The target is a bacterial YdhG-like domain-containing protein.

Target sequence: MSAPVVPADVVLALSRHPARVRKQLLDIRLTIFATASATGGVGPLTETLKWGEPAYLTEKTRSGTTIRLGISKLAPDKAAVFFNCRTNLVENFRAHFADTFDFEGNRALIVPASMPLEETPLALCLRMALTYHRRDNG

Starting antibody Fv, numbered sequentially along each chain: VH: QVQLVQSGAEVKKPGSSVKVSCKASGYFSIIGDMHWVRQAPGQGLEWMGIINPANGNTYYNQRFKGRVTITADESTSTAYMELSSLRSEDTAVYYCARASIFTKAFAYWGQGTLVTVSS VL: DIVMTQTPLSLSVTPGQPASISCRSSQSLLDSDGINWLHWYLQKPGQSPQLLIYKASDRQSGVPDRFSGSGSGTDFTLKISRVEAEDVGVYYCMQNLQKPPTFGQGTKLEIK

The two are predicted to dock like this:
Amino acid sequence: MSAPVVPADVVLALSRHPARVRKQLLDIRLTIFATASATGGVGPLTETLKWGEPAYLTEKTRSGTTIRLGISKLAPDKAAVFFNCRTNLVENFRAHFADTFDFEGNRALIVPASMPLEETPLALCLRMALTYHRRDNG
Amino acid sequence: QVQLVQSGAEVKKPGSSVKVSCKASGYFSIIGDMHWVRQAPGQGLEWMGIINPANGNTYYNQRFKGRVTITADESTSTAYMELSSLRSEDTAVYYCARASIFTKAFAYWGQGTLVTVSS
Amino acid sequence: DIVMTQTPLSLSVTPGQPASISCRSSQSLLDSDGINWLHWYLQKPGQSPQLLIYKASDRQSGVPDRFSGSGSGTDFTLKISRVEAEDVGVYYCMQNLQKPPTFGQGTKLEIK
Repeated sequence: MSAPVVPADVVLALSRHPARVRKQLLDIRLTIFATASATGGVGPLTETLKWGEPAYLTEKTRSGTTIRLGISKLAPDKAAVFFNCRTNLVENFRAHFADTFDFEGNRALIVPASMPLEETPLALCLRMALTYHRRDNG
Repeated sequence: QVQLVQSGAEVKKPGSSVKVSCKASGYFSIIGDMHWVRQAPGQGLEWMGIINPANGNTYYNQRFKGRVTITADESTSTAYMELSSLRSEDTAVYYCARASIFTKAFAYWGQGTLVTVSS
Repeated sequence: DIVMTQTPLSLSVTPGQPASISCRSSQSLLDSDGINWLHWYLQKPGQSPQLLIYKASDRQSGVPDRFSGSGSGTDFTLKISRVEAEDVGVYYCMQNLQKPPTFGQGTKLEIK
């Protein structure tokens, strides 16, 4: 259920955003940890900063690719989730979920400002990132 | 949209057991704790227990004195509640409910399963 | 266990008039972060419960703004500013500050 207490450096990084965007980013953070816990083979996440932005890594298991949280310059009033542009993640998300999310290049998924996250495919997208280097045996 | 679909109504004899299923669908189908709540005819809501589907950890209402077992099958997105040593006062509608990870309230409820215990 | 007490247990209201339901807990539901772990549900006839208000005062998505929640600590109120026919049912408060979560005994709302 719960995510770890937000580290001080992550609190500071998020504090520069308006309250609504900061809440959105914290909700996405909670979804990242909940998705990792619910998905076998992901294990504990490393939470750190990369280029001043919160980043989430599967260092112990190496099951996935790095997820970063921030904002896009193109939509600074909305939370953005960043993925490694060398993966096919954003390309696949755009092909299937363009009705729900906006996207920036091959690097970012932009979350709608007012849509409840539970009604979006965000958790599925995060699961795919967290298991990117692991094949589903099903 | 999260949906919870429960197994059908059952008629049971005293002393037997019942196992009610709750299948979750939607994007958050495997995320969030699953709760079980029952309602005897004409009565209020009574919380029975909780399972965290990620690790299988459970907590039960002590009023049931070990008669409740809650399990989950991640591969099918299905939770189960088994109530053993049934008595006539266990006649009730049994609900599964999913707590939102954001609000912690029971935001999504199954349709309910009537279990009738009669001799 | 935290005991939740609702008043009244039954309420008959003329359409268009306000309604108010009280919920009192045996212990404070206010946590150290200033959050009240008190929620309100409506069970319409023949239906499953549905969430109306969470954390004392926040409306669930899709719930009309004629529903409002207030209160803190041990005393909480659900108000309906103008009762409509679709509001008929049984209203429950619930706490989940401590396990086990516990419900009030319910308030049946009927139309006069």

All structures and binding changes described here are computational predictions, not measurements.

## Variant 1

VH Asn52Asp/Tyr108Trp is predicted to boost binding over the starting design and becomes the incumbent. In CDR-H3, Tyr108 both hydrogen-bonds to target Glu118 and rests against it, while Trp keeps only the packing. Position 52, in CDR-H2, grazes target Met1 before and after. Elsewhere, VH Phe28 loses contacts as VH Ile30, Ile31 and Ala54 reach target Arg127, Ala34 and Ala38, respectively. The broader indole ring may seat the loops better, though neither mutation is tested alone.

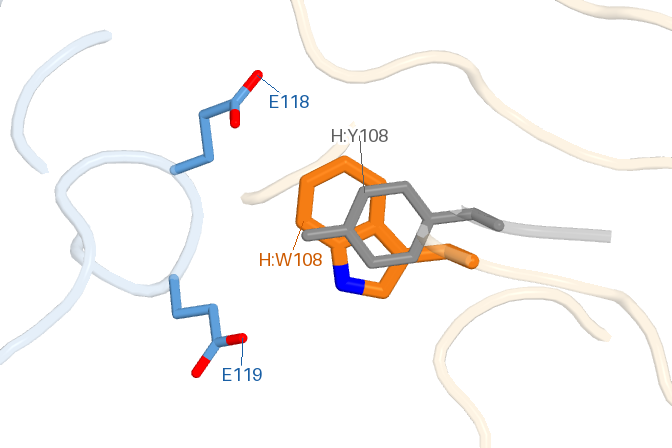
VH Tyr108Trp beside target Glu118 and Glu119, with the old side chain gray, the new one orange and target residues blue. Throughout, dashed lines are the polar contacts of just the one model drawn; a bond that most other predictions lack is treated as absent in the text.

## Variant 2

VH Ala54Tyr/Trp108Arg is predicted to diminish binding sharply. In CDR-H2, Tyr54 trades alanine's contact with target Ala38 for Ser2 and Ser37, including a backbone hydrogen bond to the latter. Arg108 loses the packing against target Glu118 and forms no lasting salt bridge despite its complementary charge. Losing the aromatic surface is a plausible cost.

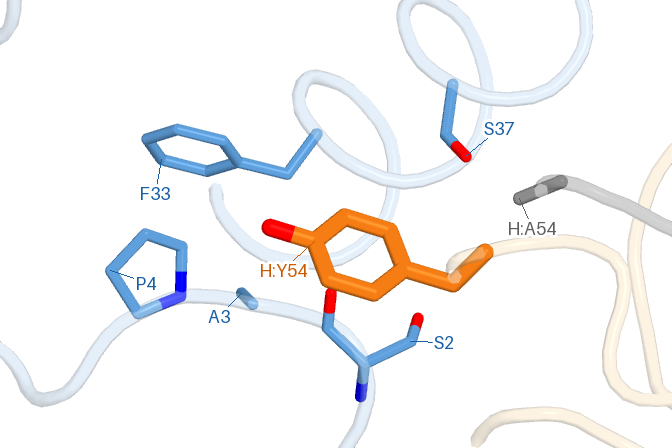
VH Ala54Tyr near target Ser2, Phe33 and Ser37, with the old binder laid onto the new pose.

## Variant 3

With VH Ile30Glu/Ser100Arg/Phe102Lys, predicted binding is greatly diminished. In the incumbent, CDR-H1 Ile30 lies against target Ala123 and Arg127. In CDR-H3, Ser100 hydrogen-bonds to target Glu118, and Phe102 nestles among target Asp27, Leu30, Leu117 and Glu118. The variant cannot be placed reliably, so its contacts are unknown, but burying new charges on this partly nonpolar surface is probably costly.

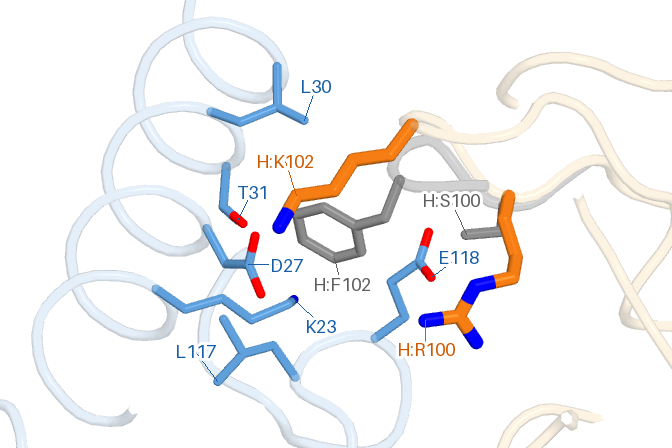
VH Ser100Arg/Phe102Lys laid onto the incumbent's pose, near target Asp27, Leu30, Leu117 and Glu118.

## Variant 4

Pairing VH Ala54Ser with VL Trp37Leu is predicted to boost binding, and both mutations carry forward. VH Ser54 touches target Ala38 just as alanine does, while the VL framework position has no stable target contact with either side chain. VH Tyr27 loses target Leu124, and VH Lys104 loses a hydrogen bond to the backbone of target Met1. These contacts do not explain the gain.

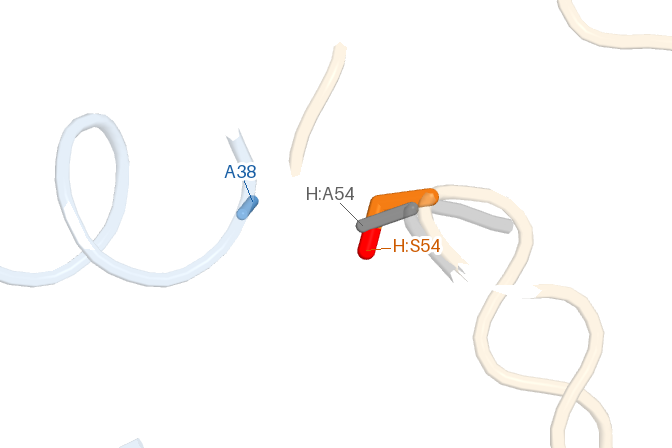
VH Ala54Ser beside target Ala38, with the old binder laid onto the new pose.

## Variant 5

VH Tyr27Val/Ile31Pro/Ser100Asn is predicted to diminish binding severely, and no dependable pose emerges. In the incumbent's CDR-H1, Tyr27 lies against target Phe97, Thr120 and Pro121, and Ile31 meets target Ala34. Valine offers less surface, proline constrains the backbone, and asparagine may not reproduce the hydrogen bond from VH Ser100 to target Glu118. Any of these could contribute.

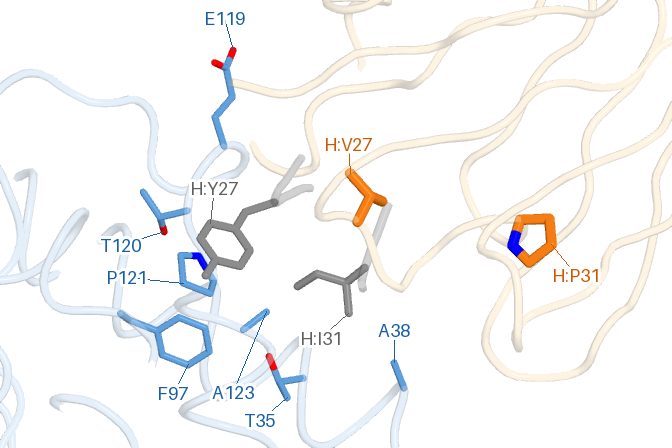
VH Tyr27Val/Ile31Pro laid onto the incumbent's pose, near target Thr35, Phe97, Thr120 and Pro121.

## Variant 6

The CDR-H3 pair VH Ser100Asn/Phe102Asn greatly diminishes predicted binding. The mutations remove the hydroxyl that bonds to target Glu118 and the ring that covers target Leu30 and Leu117. The new pose is too uncertain to interpret, but a small polar amide seems a poor partner for those leucines.

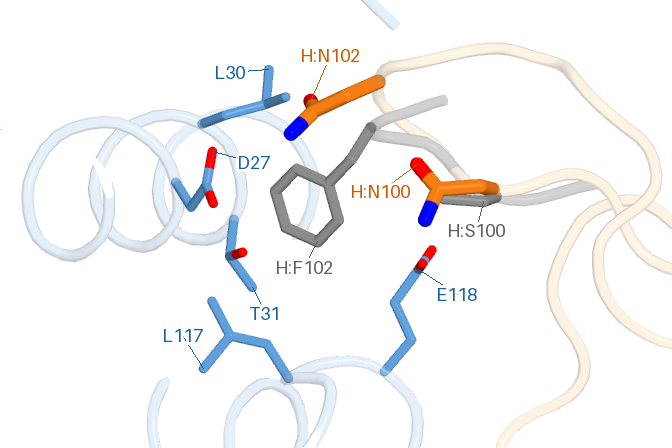
VH Ser100Asn/Phe102Asn laid onto the incumbent's pose, near target Leu30, Leu117 and Glu118.

## Variant 7

VH Ile31Thr/Phe102Lys is predicted to diminish binding by a wide margin. Thr31 keeps target Ala34 and adds Thr35. VH Lys102 forms a salt bridge with target Asp27 but gives up Leu30, Leu117 and Glu118. The charge pair apparently cannot repay the lost hydrophobic packing, although the mutation at 31 may share the blame.

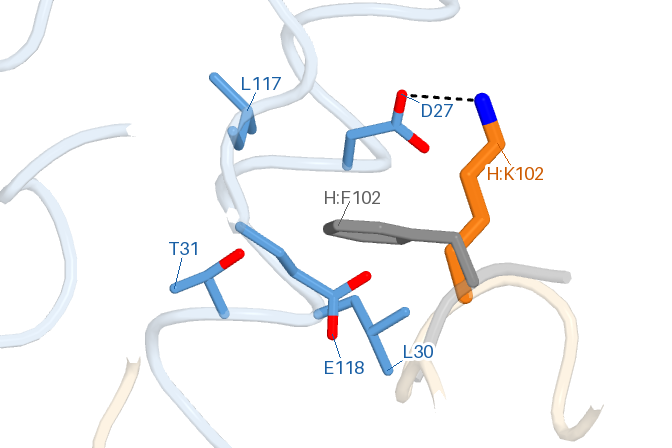
VH Phe102Lys among target Asp27, Leu30, Leu117 and Glu118.

## Variant 8

Predicted binding is strongly diminished by VH Tyr27Arg/Ile101Tyr. In the incumbent, CDR-H3 Ile101 touches target Leu30 and uses its backbone to hydrogen-bond to target Glu118. A bulkier tyrosine might disturb that fit, while arginine replaces the ring beside target Phe97 and Pro121. With no trustworthy pose for the variant, both explanations remain conjecture.

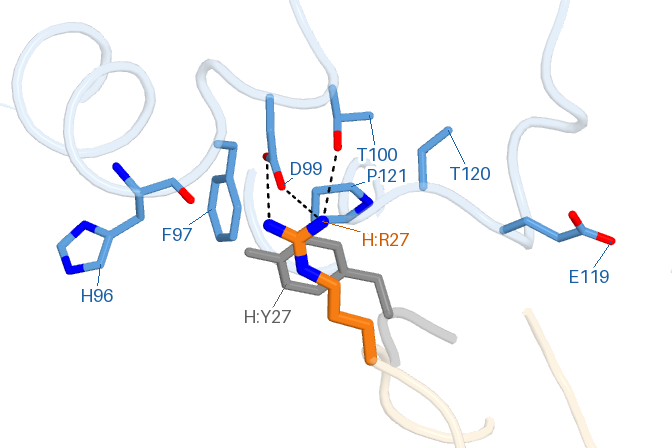
VH Tyr27Arg near target Phe97, Thr120 and Pro121.

## Variant 9

VH Ser29Asn/Phe102Thr is predicted to diminish binding heavily. In CDR-H1, Ser29 contacts target Glu118 and shares a backbone-to-backbone hydrogen bond with it, whereas Asn only brushes target Ala123. VH Thr102 retains target Asp27 and makes a backbone hydrogen bond to Glu118, but no longer reaches either leucine. VH Glu74 also loses its salt bridge with target Arg127. Uncovering the leucines again looks costly.

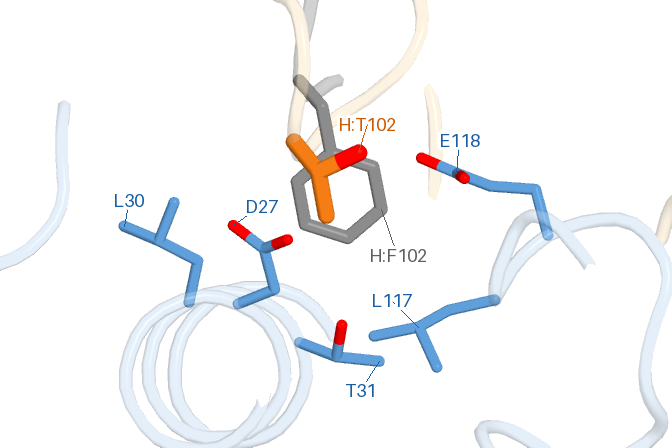
VH Phe102Thr beside target Asp27, Leu30, Leu117 and Glu118.

## Variant 10

VH Tyr27Trp/Trp108Tyr is predicted to diminish binding. Trp27 keeps target Thr120 and Pro121 and hydrogen-bonds to the Thr120 backbone, but leaves Phe97. VH Tyr108 hydrogen-bonds to target Glu118 and Glu119, where the incumbent's Trp bonds only to Glu119. Meanwhile, VH Ile101 loses its backbone bond to Glu118. The added hydrogen bonds may be worth little if water can satisfy the same groups.

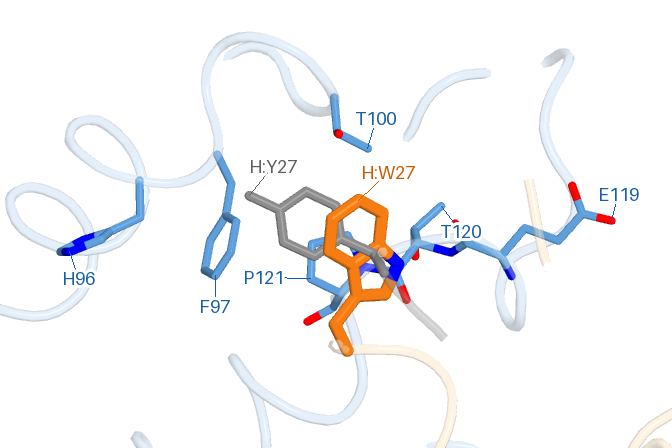
VH Tyr27Trp near target Phe97, Thr120 and Pro121.

## Variant 11

VH Ser29Pro/Asn57Gln/Phe106Leu is predicted to boost binding, replacing variant 4 as the incumbent. Position 29 leaves target Glu118, and its proline settles against target Ala123, Leu124 and Arg127, as VH Ile30 withdraws from that helix. VH Ile31, Ser54 and Glu74 gain target Thr35, Ser37 and Thr39, respectively.

Positions 57 in CDR-H2 and 106 in CDR-H3 make no persistent target contact before or after. The rigid, nonpolar proline is therefore the likeliest contributor, though indirect effects of the other two remain possible.

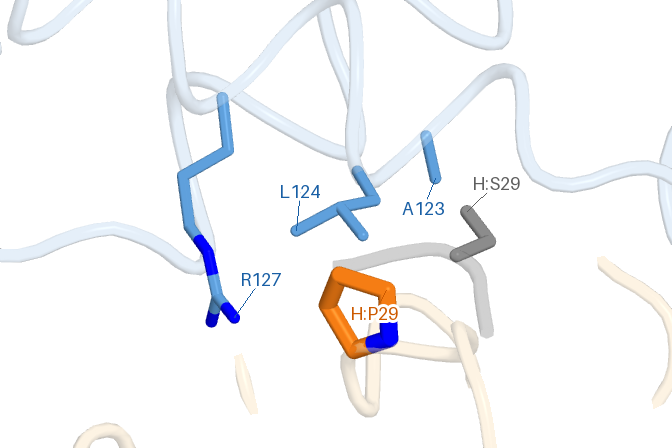
VH Ser29Pro beside target Ala123, Leu124 and Arg127, with the old binder laid onto the new pose.

## Variant 12

The double reversion VH Pro29Ser/Trp108Tyr is predicted to diminish binding steeply. Ser29 holds none of proline's helix contacts, and the recent gains at target Thr35, Ser37 and Thr39 disappear. VH Tyr108 adds a hydrogen bond to target Glu118 and contact with Glu119, which apparently do not compensate.

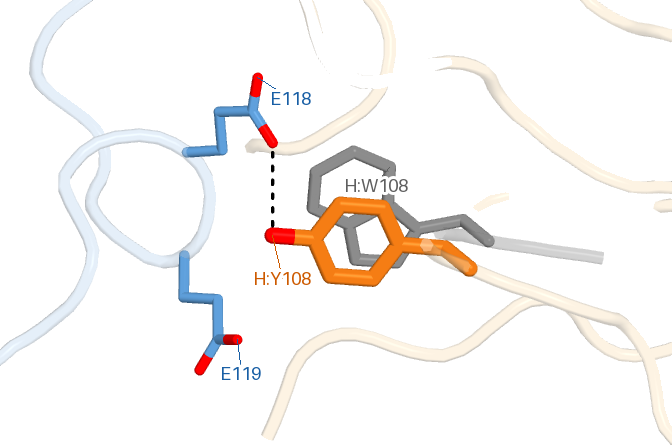
VH Trp108Tyr beside target Glu118 and Glu119.

## Variant 13

VH Asp52Leu/Trp108Val leaves predicted binding much diminished. Leu52 loses a faint contact with target Met1, and Val108 no longer reaches target Glu118. Although unchanged, VH Pro29 also comes off its helix. This suggests that a large ring at 108 may help position the wider interface, but the effect of Leu52 cannot be separated.

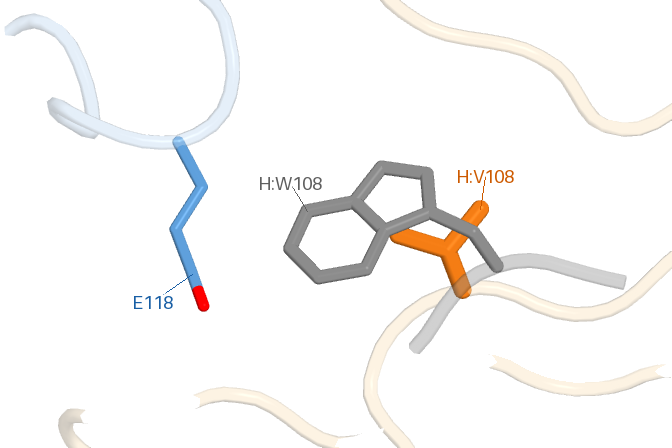
VH Trp108Val beside target Glu118.

## Variant 14

VH Pro29Ser/Lys104Gly is predicted to diminish binding. Ser29 only skims target Ala123 and Arg127, and glycine in CDR-H3 removes the hydrogen bond that the incumbent's Lys104 makes to the target Met1 backbone. VH Ile31 and Ile101 lose target Thr35 and Ala34, respectively. The result fits a preference for proline at 29 without isolating it.

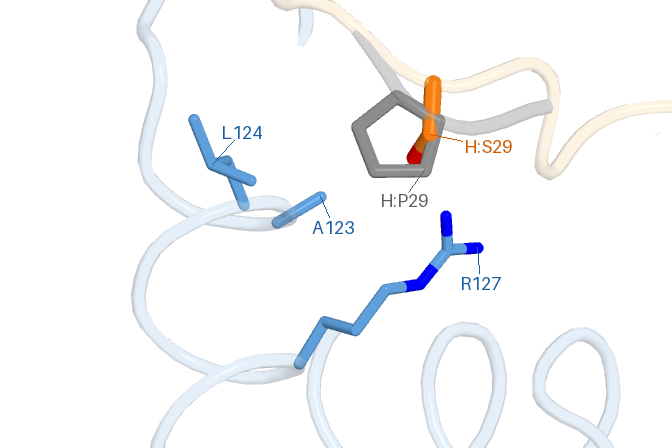
VH Pro29Ser near target Ala123, Leu124 and Arg127.

## Variant 15

VH Phe28Tyr/Phe102Tyr is predicted to diminish binding drastically. In CDR-H1, position 28 shifts from grazing target Thr120 to resting on Pro121. VH Tyr102 keeps phenylalanine's partners and adds a hydrogen bond to target Thr31, so the local contacts do not explain the loss. The hydroxyls may nudge the pose, since VH Ile31 loses target Thr35 and VH Glu74 loses target Thr39 and Gly40.

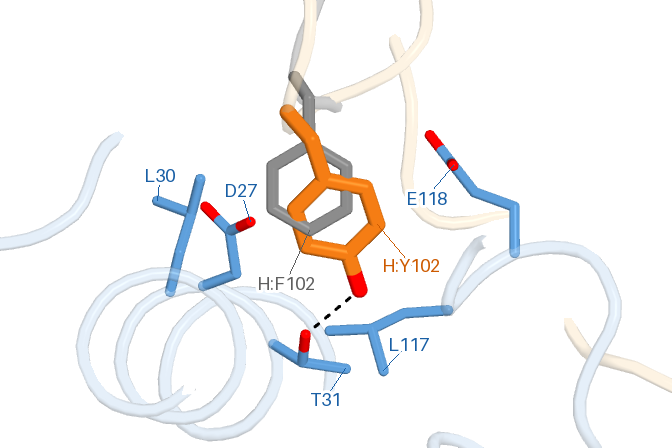
VH Phe102Tyr among target Asp27, Leu30, Thr31, Leu117 and Glu118.

## Variant 16

With VH Tyr27Trp/Ser54Gln, predicted binding is sharply diminished. Trp27 lies against target Glu118, Thr120 and Pro121, where tyrosine merely brushes Leu124. VH Gln54 adds target Ala38 to serine's contacts with Met1 and Ser37. However, VH Pro29 leaves its helix and VH Ile30 returns there. The larger side chains may gain local contacts at the expense of the overall fit.

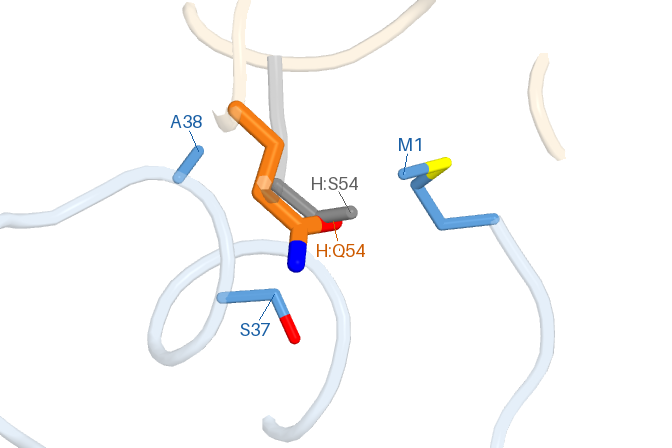
VH Ser54Gln beside target Met1, Ser37 and Ala38.

## Final design

Variant 11 is the overall best and is predicted to boost binding greatly over the start. It carries VH Ser29Pro/Asn52Asp/Ala54Ser/Asn57Gln/Phe106Leu/Tyr108Trp and VL Trp37Leu.

Final sequence: VH: QVQLVQSGAEVKKPGSSVKVSCKASGYFPIIGDMHWVRQAPGQGLEWMGIIDPSNGQTYYNQRFKGRVTITADESTSTAYMELSSLRSEDTAVYYCARASIFTKALAWWGQGTLVTVSS VL: DIVMTQTPLSLSVTPGQPASISCRSSQSLLDSDGINLLHWYLQKPGQSPQLLIYKASDRQSGVPDRFSGSGSGTDFTLKISRVEAEDVGVYYCMQNLQKPPTFGQGTKLEIK

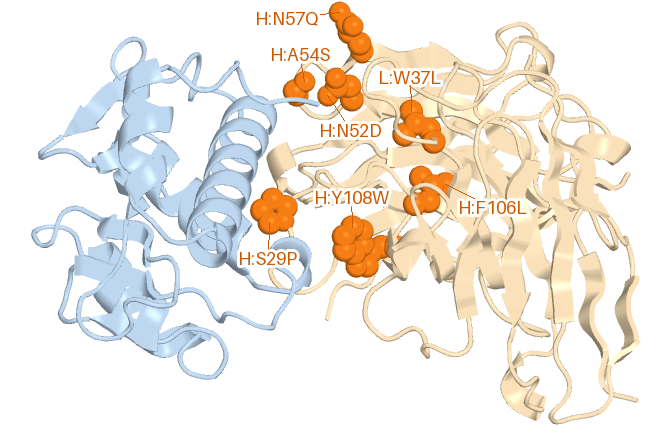
The final complex, with the target pale blue, the binder pale orange and side chains that differ from the start as orange spheres.

## What the predictions favor

VH carries the modelled interface. Because every variant combines mutations, the preferences at individual positions are inferences.

In CDR-H3, the predictions favor hydrophobic side chains: Phe102 against target Leu30 and Leu117, and Ile101 along target Leu30, Thr31 and Ala34. They also favor surrounding target Glu118, which takes a salt bridge from VH Arg98, hydrogen bonds from VH Ser100 and the Ile101 backbone, and packing from the broad ring of VH Trp108.

Compact nonpolar residues suit CDR-H1, with Pro29 on target Ala123, Leu124 and Arg127, and Ile31 reaching target Ala34, Thr35, Ala38 and Ala123. A small VH Ser54 fits beside target Ser37, while VH framework Glu74 and VH Lys104 hydrogen-bond to the target backbone at Gly40 and Met1, respectively.

The predictions disfavor polar or charged replacements for VH Phe102, even tyrosine, along with larger residues at VH 54 or 100 and giving up VH Pro29 or Trp108. Every variant replacing VH Tyr27 also fares worse. An extra hydrogen bond or salt bridge appears a poor trade when it disturbs the packing against the target's helices.